Design review of a nanobody against arachnid profilin

The target is an arachnid profilin, a small actin-binding protein. The site lies mainly on its N-terminal and C-terminal helices and includes both ends of the chain.

Target sequence: MSWQSYVDNQICPNVQCNLAVIANIQDGAVWAKFEKDDRKINPSEMKTIAETITNNPEKFLETGIIIGGEKYICIQADNQLVRGRRGSSALCIVATNTCLLAAATIDGFPPGQLNNVIEKLGDYLRSNNY

Starting nanobody, a 120-residue VHH: QWQLVESGGGLVQAGGSLRLSCTASGFTVSKYAMAWYRQTAGNEREWVAFITSFGFIFYAKSVKGRFTISRDNAKNTVYLQMNSLKPEDTAVYYCATGRDIPPDVKIDHWGQGTPVTVSS

Folding the sequences together gives this model.
Amino acid sequence: MSWQSYVDNQICPNVQCNLAVIANIQDGAVWAKFEKDDRKINPSEMKTIAETITNNPEKFLETGIIIGGEKYICIQADNQLVRGRRGSSALCIVATNTCLLAAATIDGFPPGQLNNVIEKLGDYLRSNNY
Amino acid sequence: QWQLVESGGGLVQAGGSLRLSCTASGFTVSKYAMAWYRQTAGNEREWVAFITSFGFIFYAKSVKGRFTISRDNAKNTVYLQMNSLKPEDTAVYYCATGRDIPPDVKIDHWGQGTPVTVSS
Repeated sequence: MSWQSYVDNQICPNVQCNLAVIANIQDGAVWAKFEKDDRKINPSEMKTIAETITNNPEKFLETGIIIGGEKYICIQADNQLVRGRRGSSALCIVATNTCLLAAATIDGFPPGQLNNVIEKLGDYLRSNNY
Repeated sequence: QWQLVESGGGLVQAGGSLRLSCTASGFTVSKYAMAWYRQTAGNEREWVAFITSFGFIFYAKSVKGRFTISRDNAKNTVYLQMNSLKPEDTAVYYCATGRDIPPDVKIDHWGQGTPVTVSS
């Protein structure tokens, strides 16, 4: 199995998303991704997210969250969880000891359902010391 | 002593269905990762389906949408429902258990396997 199996089996079947990514928490290096609707995950975006969530998550409240070439308004942020929105699209980012998990929805998908999927996957990884 | 016993294999025509069963003894299936692997002659065993101790389910791309893994905790049994079978699904199917080591599983115990043949 691979990290792409996590994107393909746990995220994309359960969330109508236009991007999803699993990355290294230390440097933002992308291990697996899904991109749709001309969304492209930029390595510099992922590095910035990894550094910010780890070192200064409250900065997201000032700057917003840039991922897939779009800016999201930050709703809440701490060292383990960042939630954002852009119109009727939602963003959820979860950090574990090893991983950064993120997904953004298409317009109108319920944010609570996105949050549940991404946060449960984070809980699973933490229970296995990831 | 931990044991895994597979059953339900056999000969089936392309487009047909089979249900494999894996009954465990010596441990509780809900507390461990449970997996199905398959092996064709001259090749390594390949992962087919996986259910975590958390209940998350994963499928290999080649079987997604056709195969379904499930668990019956009361019978301490894991199933693989195989639908729309193709000749390339011909293999010995193994039940396995192990520990979650994301993104993978470390397999600690294997069943003896059950052969499945899909004729064209």

Numbering is sequential along each chain and follows no antibody scheme. Positions 47 to 104 below belong to the binder, and all others to profilin. Every structure and outcome here comes from computation, with nothing measured. Each round alters the incumbent, the best design so far.

Round 1. Carrying Phe56→Gln + Pro102→Glu, the binder is predicted to be greatly impaired relative to the starting design. Phe56 in CDR2 rests against target Gln10, Lys120, Leu121 and Tyr124, while Pro102 in CDR3 sits among target Trp3, Leu125, Asn128 and Tyr130. The variant has no reliable docked structure. Polar side chains probably suit these largely nonpolar contacts poorly, though neither change is isolated.

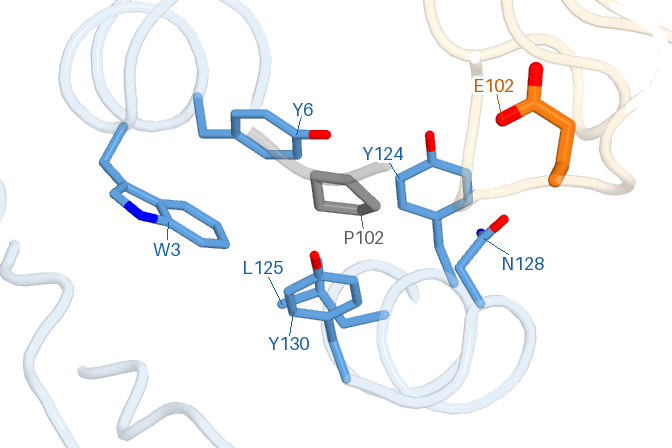
Pro102→Glu laid onto the earlier pose, with the old side chain gray, the new one orange, and target Trp3, Leu125 and Tyr130 blue. Throughout, dashed lines are the polar contacts of just the one model drawn; the text goes by what most predictions agree on, which may be fewer bonds.

Round 2. On a computed first look, Phe56→Trp + Ile101→Leu + Asp104→Thr seems to hurt binding. In the incumbent, CDR3 residues Ile101 and Asp104 only graze target Tyr130 and Met1, respectively, whereas Phe56 bridges both helices. An oversized ring at 56 is a plausible cause, but the variant's placement is uncertain.

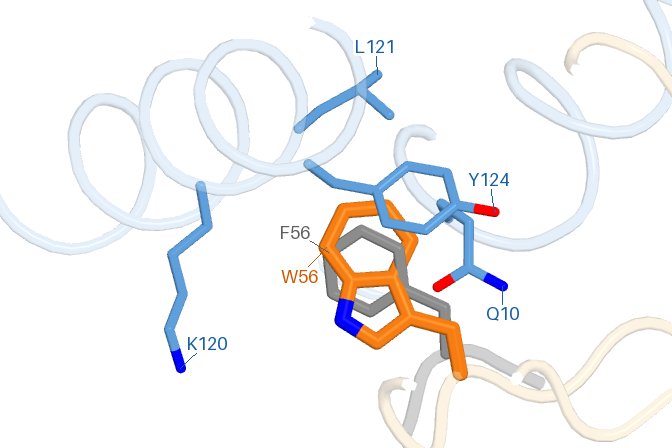
Phe56→Trp beside target Gln10, Lys120, Leu121 and Tyr124.

Round 3. Introducing Pro102→Met is expected to lower binding sharply. Besides its packing, the proline makes a backbone hydrogen bond to target Tyr130, and with methionine no dependable pose emerges. This single change suggests that a long, flexible side chain fits poorly between target Trp3 and Tyr130.

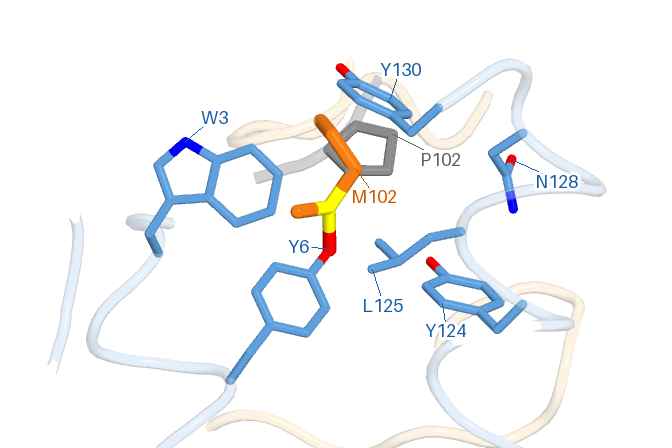
Pro102→Met among target Trp3, Leu125, Asn128 and Tyr130.

Round 4. When Ile57→Glu + Phe58→Arg enters the incumbent's CDR2, predicted binding declines steeply. Ile57 hydrogen-bonds to target Gln10 through its backbone, while Phe58 covers target Met1, Ser5, Tyr6, Asn9 and Gln10. The new contacts cannot be assigned, but trading that broad aromatic face for a charge seems the likelier problem.

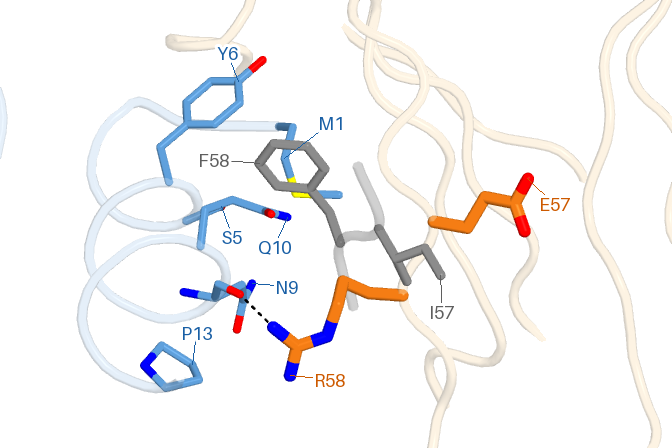
Ile57→Glu + Phe58→Arg near target Tyr6, Asn9 and Gln10.

Round 5. Phe50→Val + Phe56→Gln + Pro103→Val within the binding loops strongly disfavors modelled binding. Phe50 in CDR2 lies against target Met1, and Pro103 in CDR3 against target Ser2, Trp3 and Tyr6. The variant docks without confidence, perhaps because both patches and the Phe56 bridge are disturbed together.

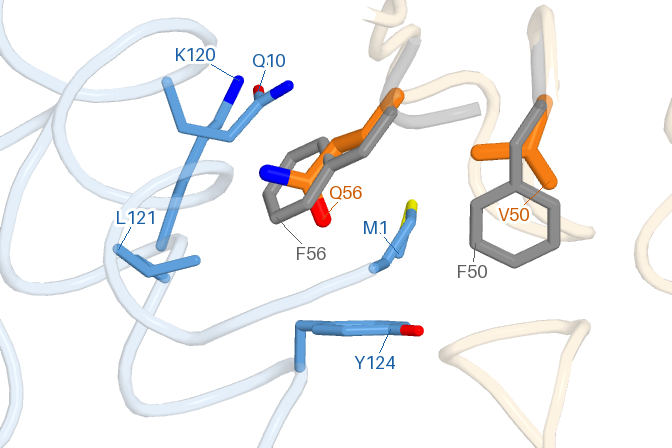
Phe50→Val + Phe56→Gln laid onto the earlier pose, with target Met1, Gln10, Leu121 and Tyr124.

Round 6. Carrying Phe50→Glu + Phe54→Met, the binder is impaired in predicted binding, so the starting design remains the incumbent. The changes remove CDR2 rings that meet target Met1 (Phe50) and Asp123 and Tyr124 (Phe54). A carboxylate beside methionine may be costly, although there is no trustworthy pose to check.

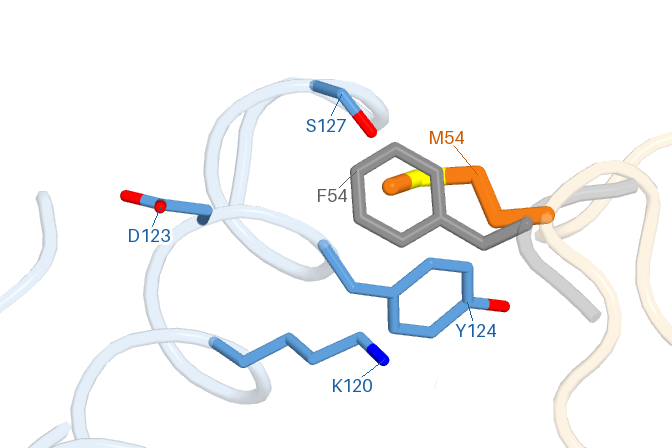
Phe54→Met beside target Lys120, Asp123, Tyr124 and Ser127.

Round 7. Phe54→Tyr + Ile101→Arg seems to help binding in the prediction, and this design becomes the incumbent. Tyr54 keeps target Tyr124 but leaves Asp123, and Arg101, like the isoleucine, only brushes target Tyr130. Binder Pro102 gains packing against Tyr124. That may contribute, but the contacts do not show which change is responsible.

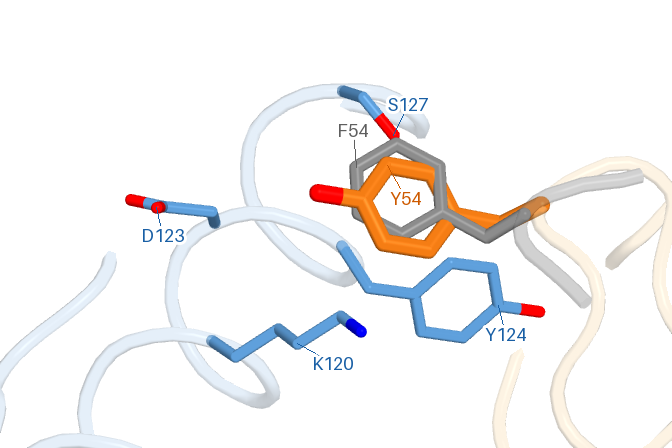
Phe54→Tyr beside target Lys120, Asp123, Tyr124 and Ser127.

Round 8. Introducing Tyr54→Gln + Phe56→Leu + Phe58→Trp is predicted to lower binding greatly. Gln54 exchanges packing against target Tyr124 for a hydrogen bond to Ser127, Leu56 no longer reaches target Leu121, and Trp58 hydrogen-bonds to target Ser5. Binder Asp104 also loses contact with Met1. The new polar bonds apparently cannot repay the lost packing.

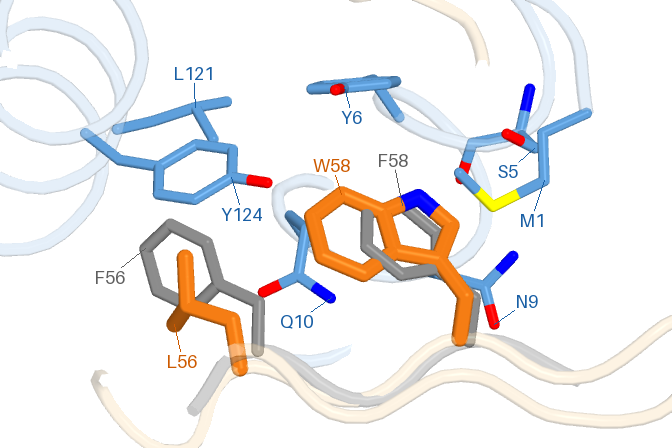
Phe56→Leu + Phe58→Trp with target Ser5, Gln10, Leu121 and Tyr124.

Round 9. When Pro102→Val + Pro103→His is introduced, computed binding declines severely. The prolines span target residues from Ser2, Trp3 and Tyr6 across to Leu125 and Tyr130, and no convincing complex forms with this replacement pair. Lost loop rigidity or histidine's polar bulk could be the reason.

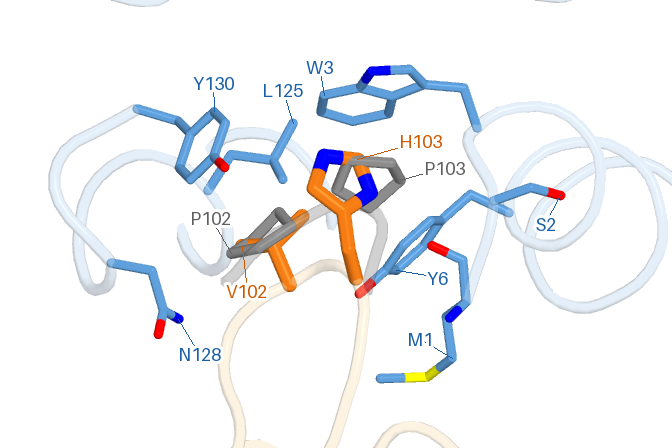
Pro102→Val + Pro103→His with target Ser2, Trp3, Tyr6 and Tyr130.

Round 10. Asp100→Glu within CDR3 has a roughly neutral influence on predicted binding and is not kept. The longer acid still lies against target Tyr124 and adds a hydrogen bond to it, but binder Pro102 loses its contact with that ring. The effects may cancel.

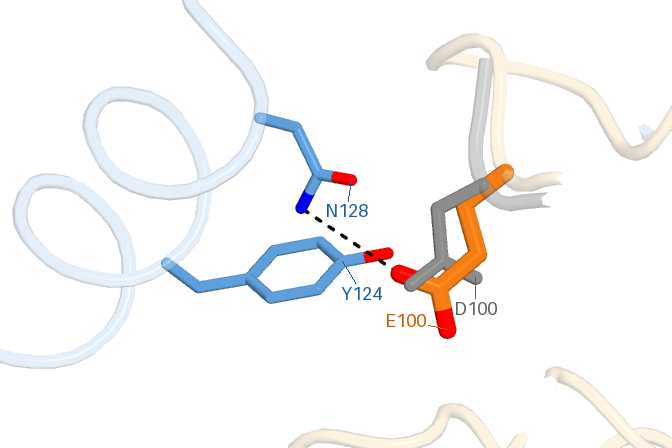
Asp100→Glu beside target Tyr124 and Asn128.

Round 11. Carrying Thr52→Val, the binder is improved in modelled binding and becomes the incumbent. This CDR2 position touches target Tyr124 before and after. Valine has nearly threonine's shape, with a methyl in place of the hydroxyl, so the gain probably reflects a more hydrophobic surface against the ring.

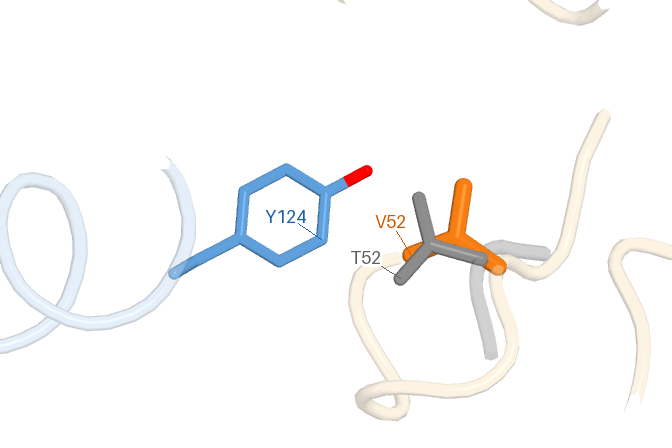
Thr52→Val beside target Tyr124.

Round 12. As computed, Tyr59→Met + Pro103→Val seems to hurt binding badly. Met59 in CDR2 retains the backbone hydrogen bond to target Asn9. Val103 keeps target Trp3 but leaves Ser2 and Tyr6 for Tyr130. Binder Pro102 gains a backbone bond to Tyr6, yet binder Trp47 loses Met1 and Asp100 loses its hold on Tyr124. These scattered losses suggest a shifted interface.

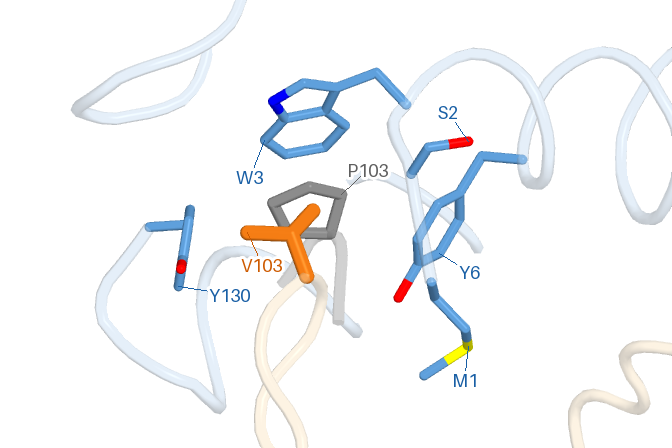
Pro103→Val among target Ser2, Trp3, Tyr6 and Tyr130.

Round 13. Introducing Tyr54→Asn + Phe58→Gln is expected to lower binding by a wide margin. In this incumbent, Tyr54 meets target Lys120 and Tyr124, and Phe58 lies along the N-terminal helix. The variant cannot be placed reliably. As in rounds 4 and 8, losing Phe58 is a suspect, though never an isolated one.

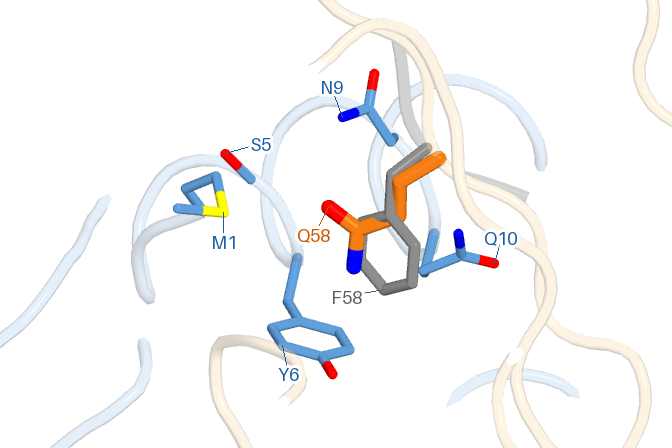
Phe58→Gln with target Met1, Ser5, Tyr6, Asn9 and Gln10.

Round 14. When Val52→Leu + Ile57→Leu + Asp100→Glu is introduced, predicted binding improves, and all three changes are carried forward. The partners stay the same: Leu52 and Glu100 rest against target Tyr124, Glu100 hydrogen-bonds to it, and Leu57 keeps the backbone bond to target Gln10. Longer side chains may fit Tyr124 more snugly, but the contacts alone do not explain the gain.

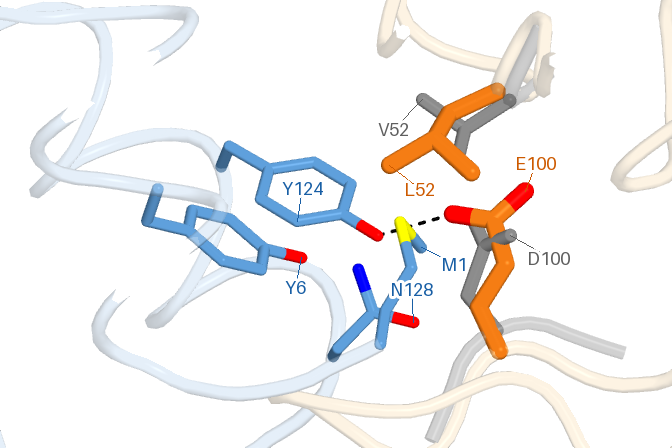
Val52→Leu + Asp100→Glu with target Met1, Tyr6, Tyr124 and Asn128.

Round 15. Leu52→Thr + Tyr54→Phe + Glu100→Asp, a return to the starting residues at these positions, strongly disfavors predicted binding. All three still touch target Tyr124, and Phe54 adds Ser127. Binder Pro102 regains its backbone bond to Tyr130, while Asp104 loses a hydrogen bond to the backbone of target Met1. Round 11 suggests that the polar threonine explains part of the drop.

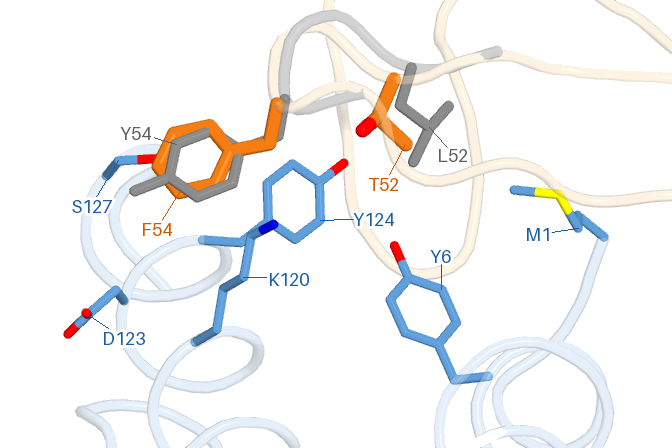
Leu52→Thr + Tyr54→Phe near target Asp123, Tyr124 and Ser127.

Round 16. Carrying Pro102→Ile, the binder is essentially unchanged in predicted binding, and the incumbent stays. Isoleucine keeps target Trp3, Tyr124, Leu125, Asn128 and Tyr130 and adds a backbone bond to Tyr130, while binder Leu52 loses Tyr124. In this background, a branched hydrophobic residue can apparently stand in for the proline ring.

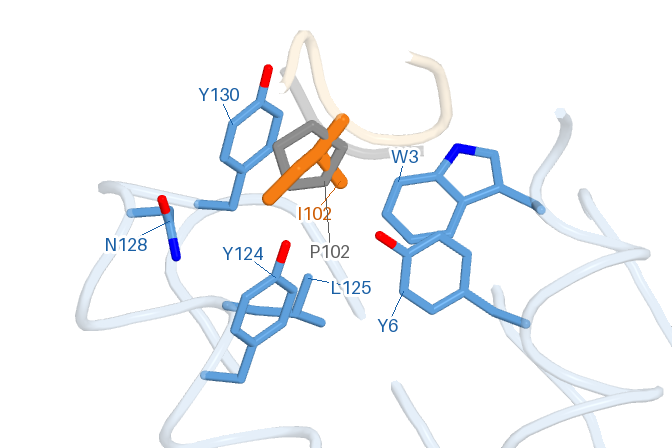
Pro102→Ile among target Trp3, Tyr124, Leu125 and Tyr130.

Round 17. Tyr54→Gly + Arg101→Val seems about binding-neutral in the model and is not adopted. Gly54 gives up target Tyr124 and finds no lasting partner, Val101 remains at the fringe of target Tyr130, and binder Pro102 loses Tyr124. Both changed positions appear peripheral, which leaves the gain in round 7 unexplained.

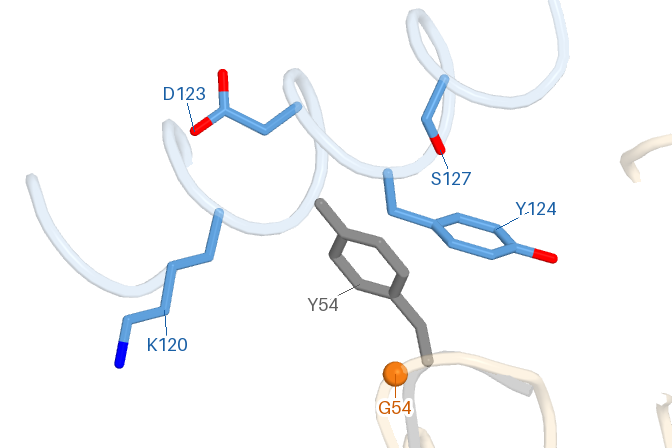
Tyr54→Gly beside target Lys120, Asp123, Tyr124 and Ser127.

The best design overall comes from round 14 and differs from the start by Thr52→Leu + Phe54→Tyr + Ile57→Leu + Asp100→Glu + Ile101→Arg. It is predicted to bind far better than the start, with a confidently modelled interface.

Final sequence: QWQLVESGGGLVQAGGSLRLSCTASGFTVSKYAMAWYRQTAGNEREWVAFILSYGFLFYAKSVKGRFTISRDNAKNTVYLQMNSLKPEDTAVYYCATGRERPPDVKIDHWGQGTPVTVSS

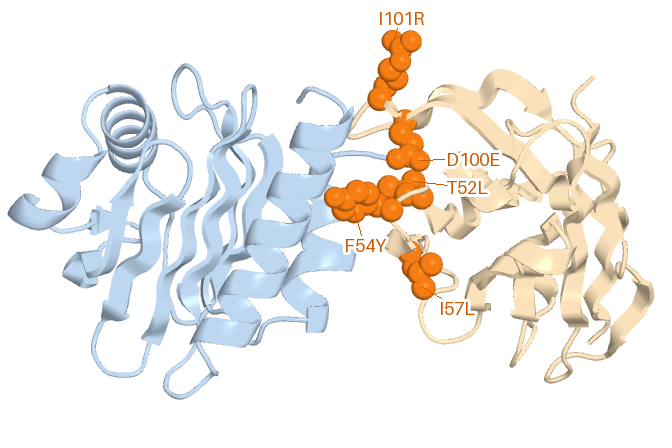
The final complex, with the target pale blue, the binder pale orange, and side chains that differ from the start as orange spheres.

Against this profilin, the predictions favor hydrophobic packing across both terminal helices. Binder Phe56 bridges them, Phe58 covers the N-terminal helix, and Pro102 and Pro103 sit against target Trp3, with isoleucine tolerated at 102. Target Tyr124 is best served by valine or leucine at binder position 52, alongside a hydrogen-bonding acid at 100. Binder Trp47 and Phe50 cover target Met1, the backbone at 57 and 59 bonds to target Gln10 and Asn9, and framework Lys64 bonds to the backbone of target Asp8. Positions 54 and 101 appear to offer more freedom.

The predictions argue against methionine at 102 and threonine at 52. They also disfavor every variant that replaces Phe50, Phe56, Phe58 or Pro103, although those replacements always come with other changes. Above all, they favor keeping the central packing over trading it for charges or extra hydrogen bonds.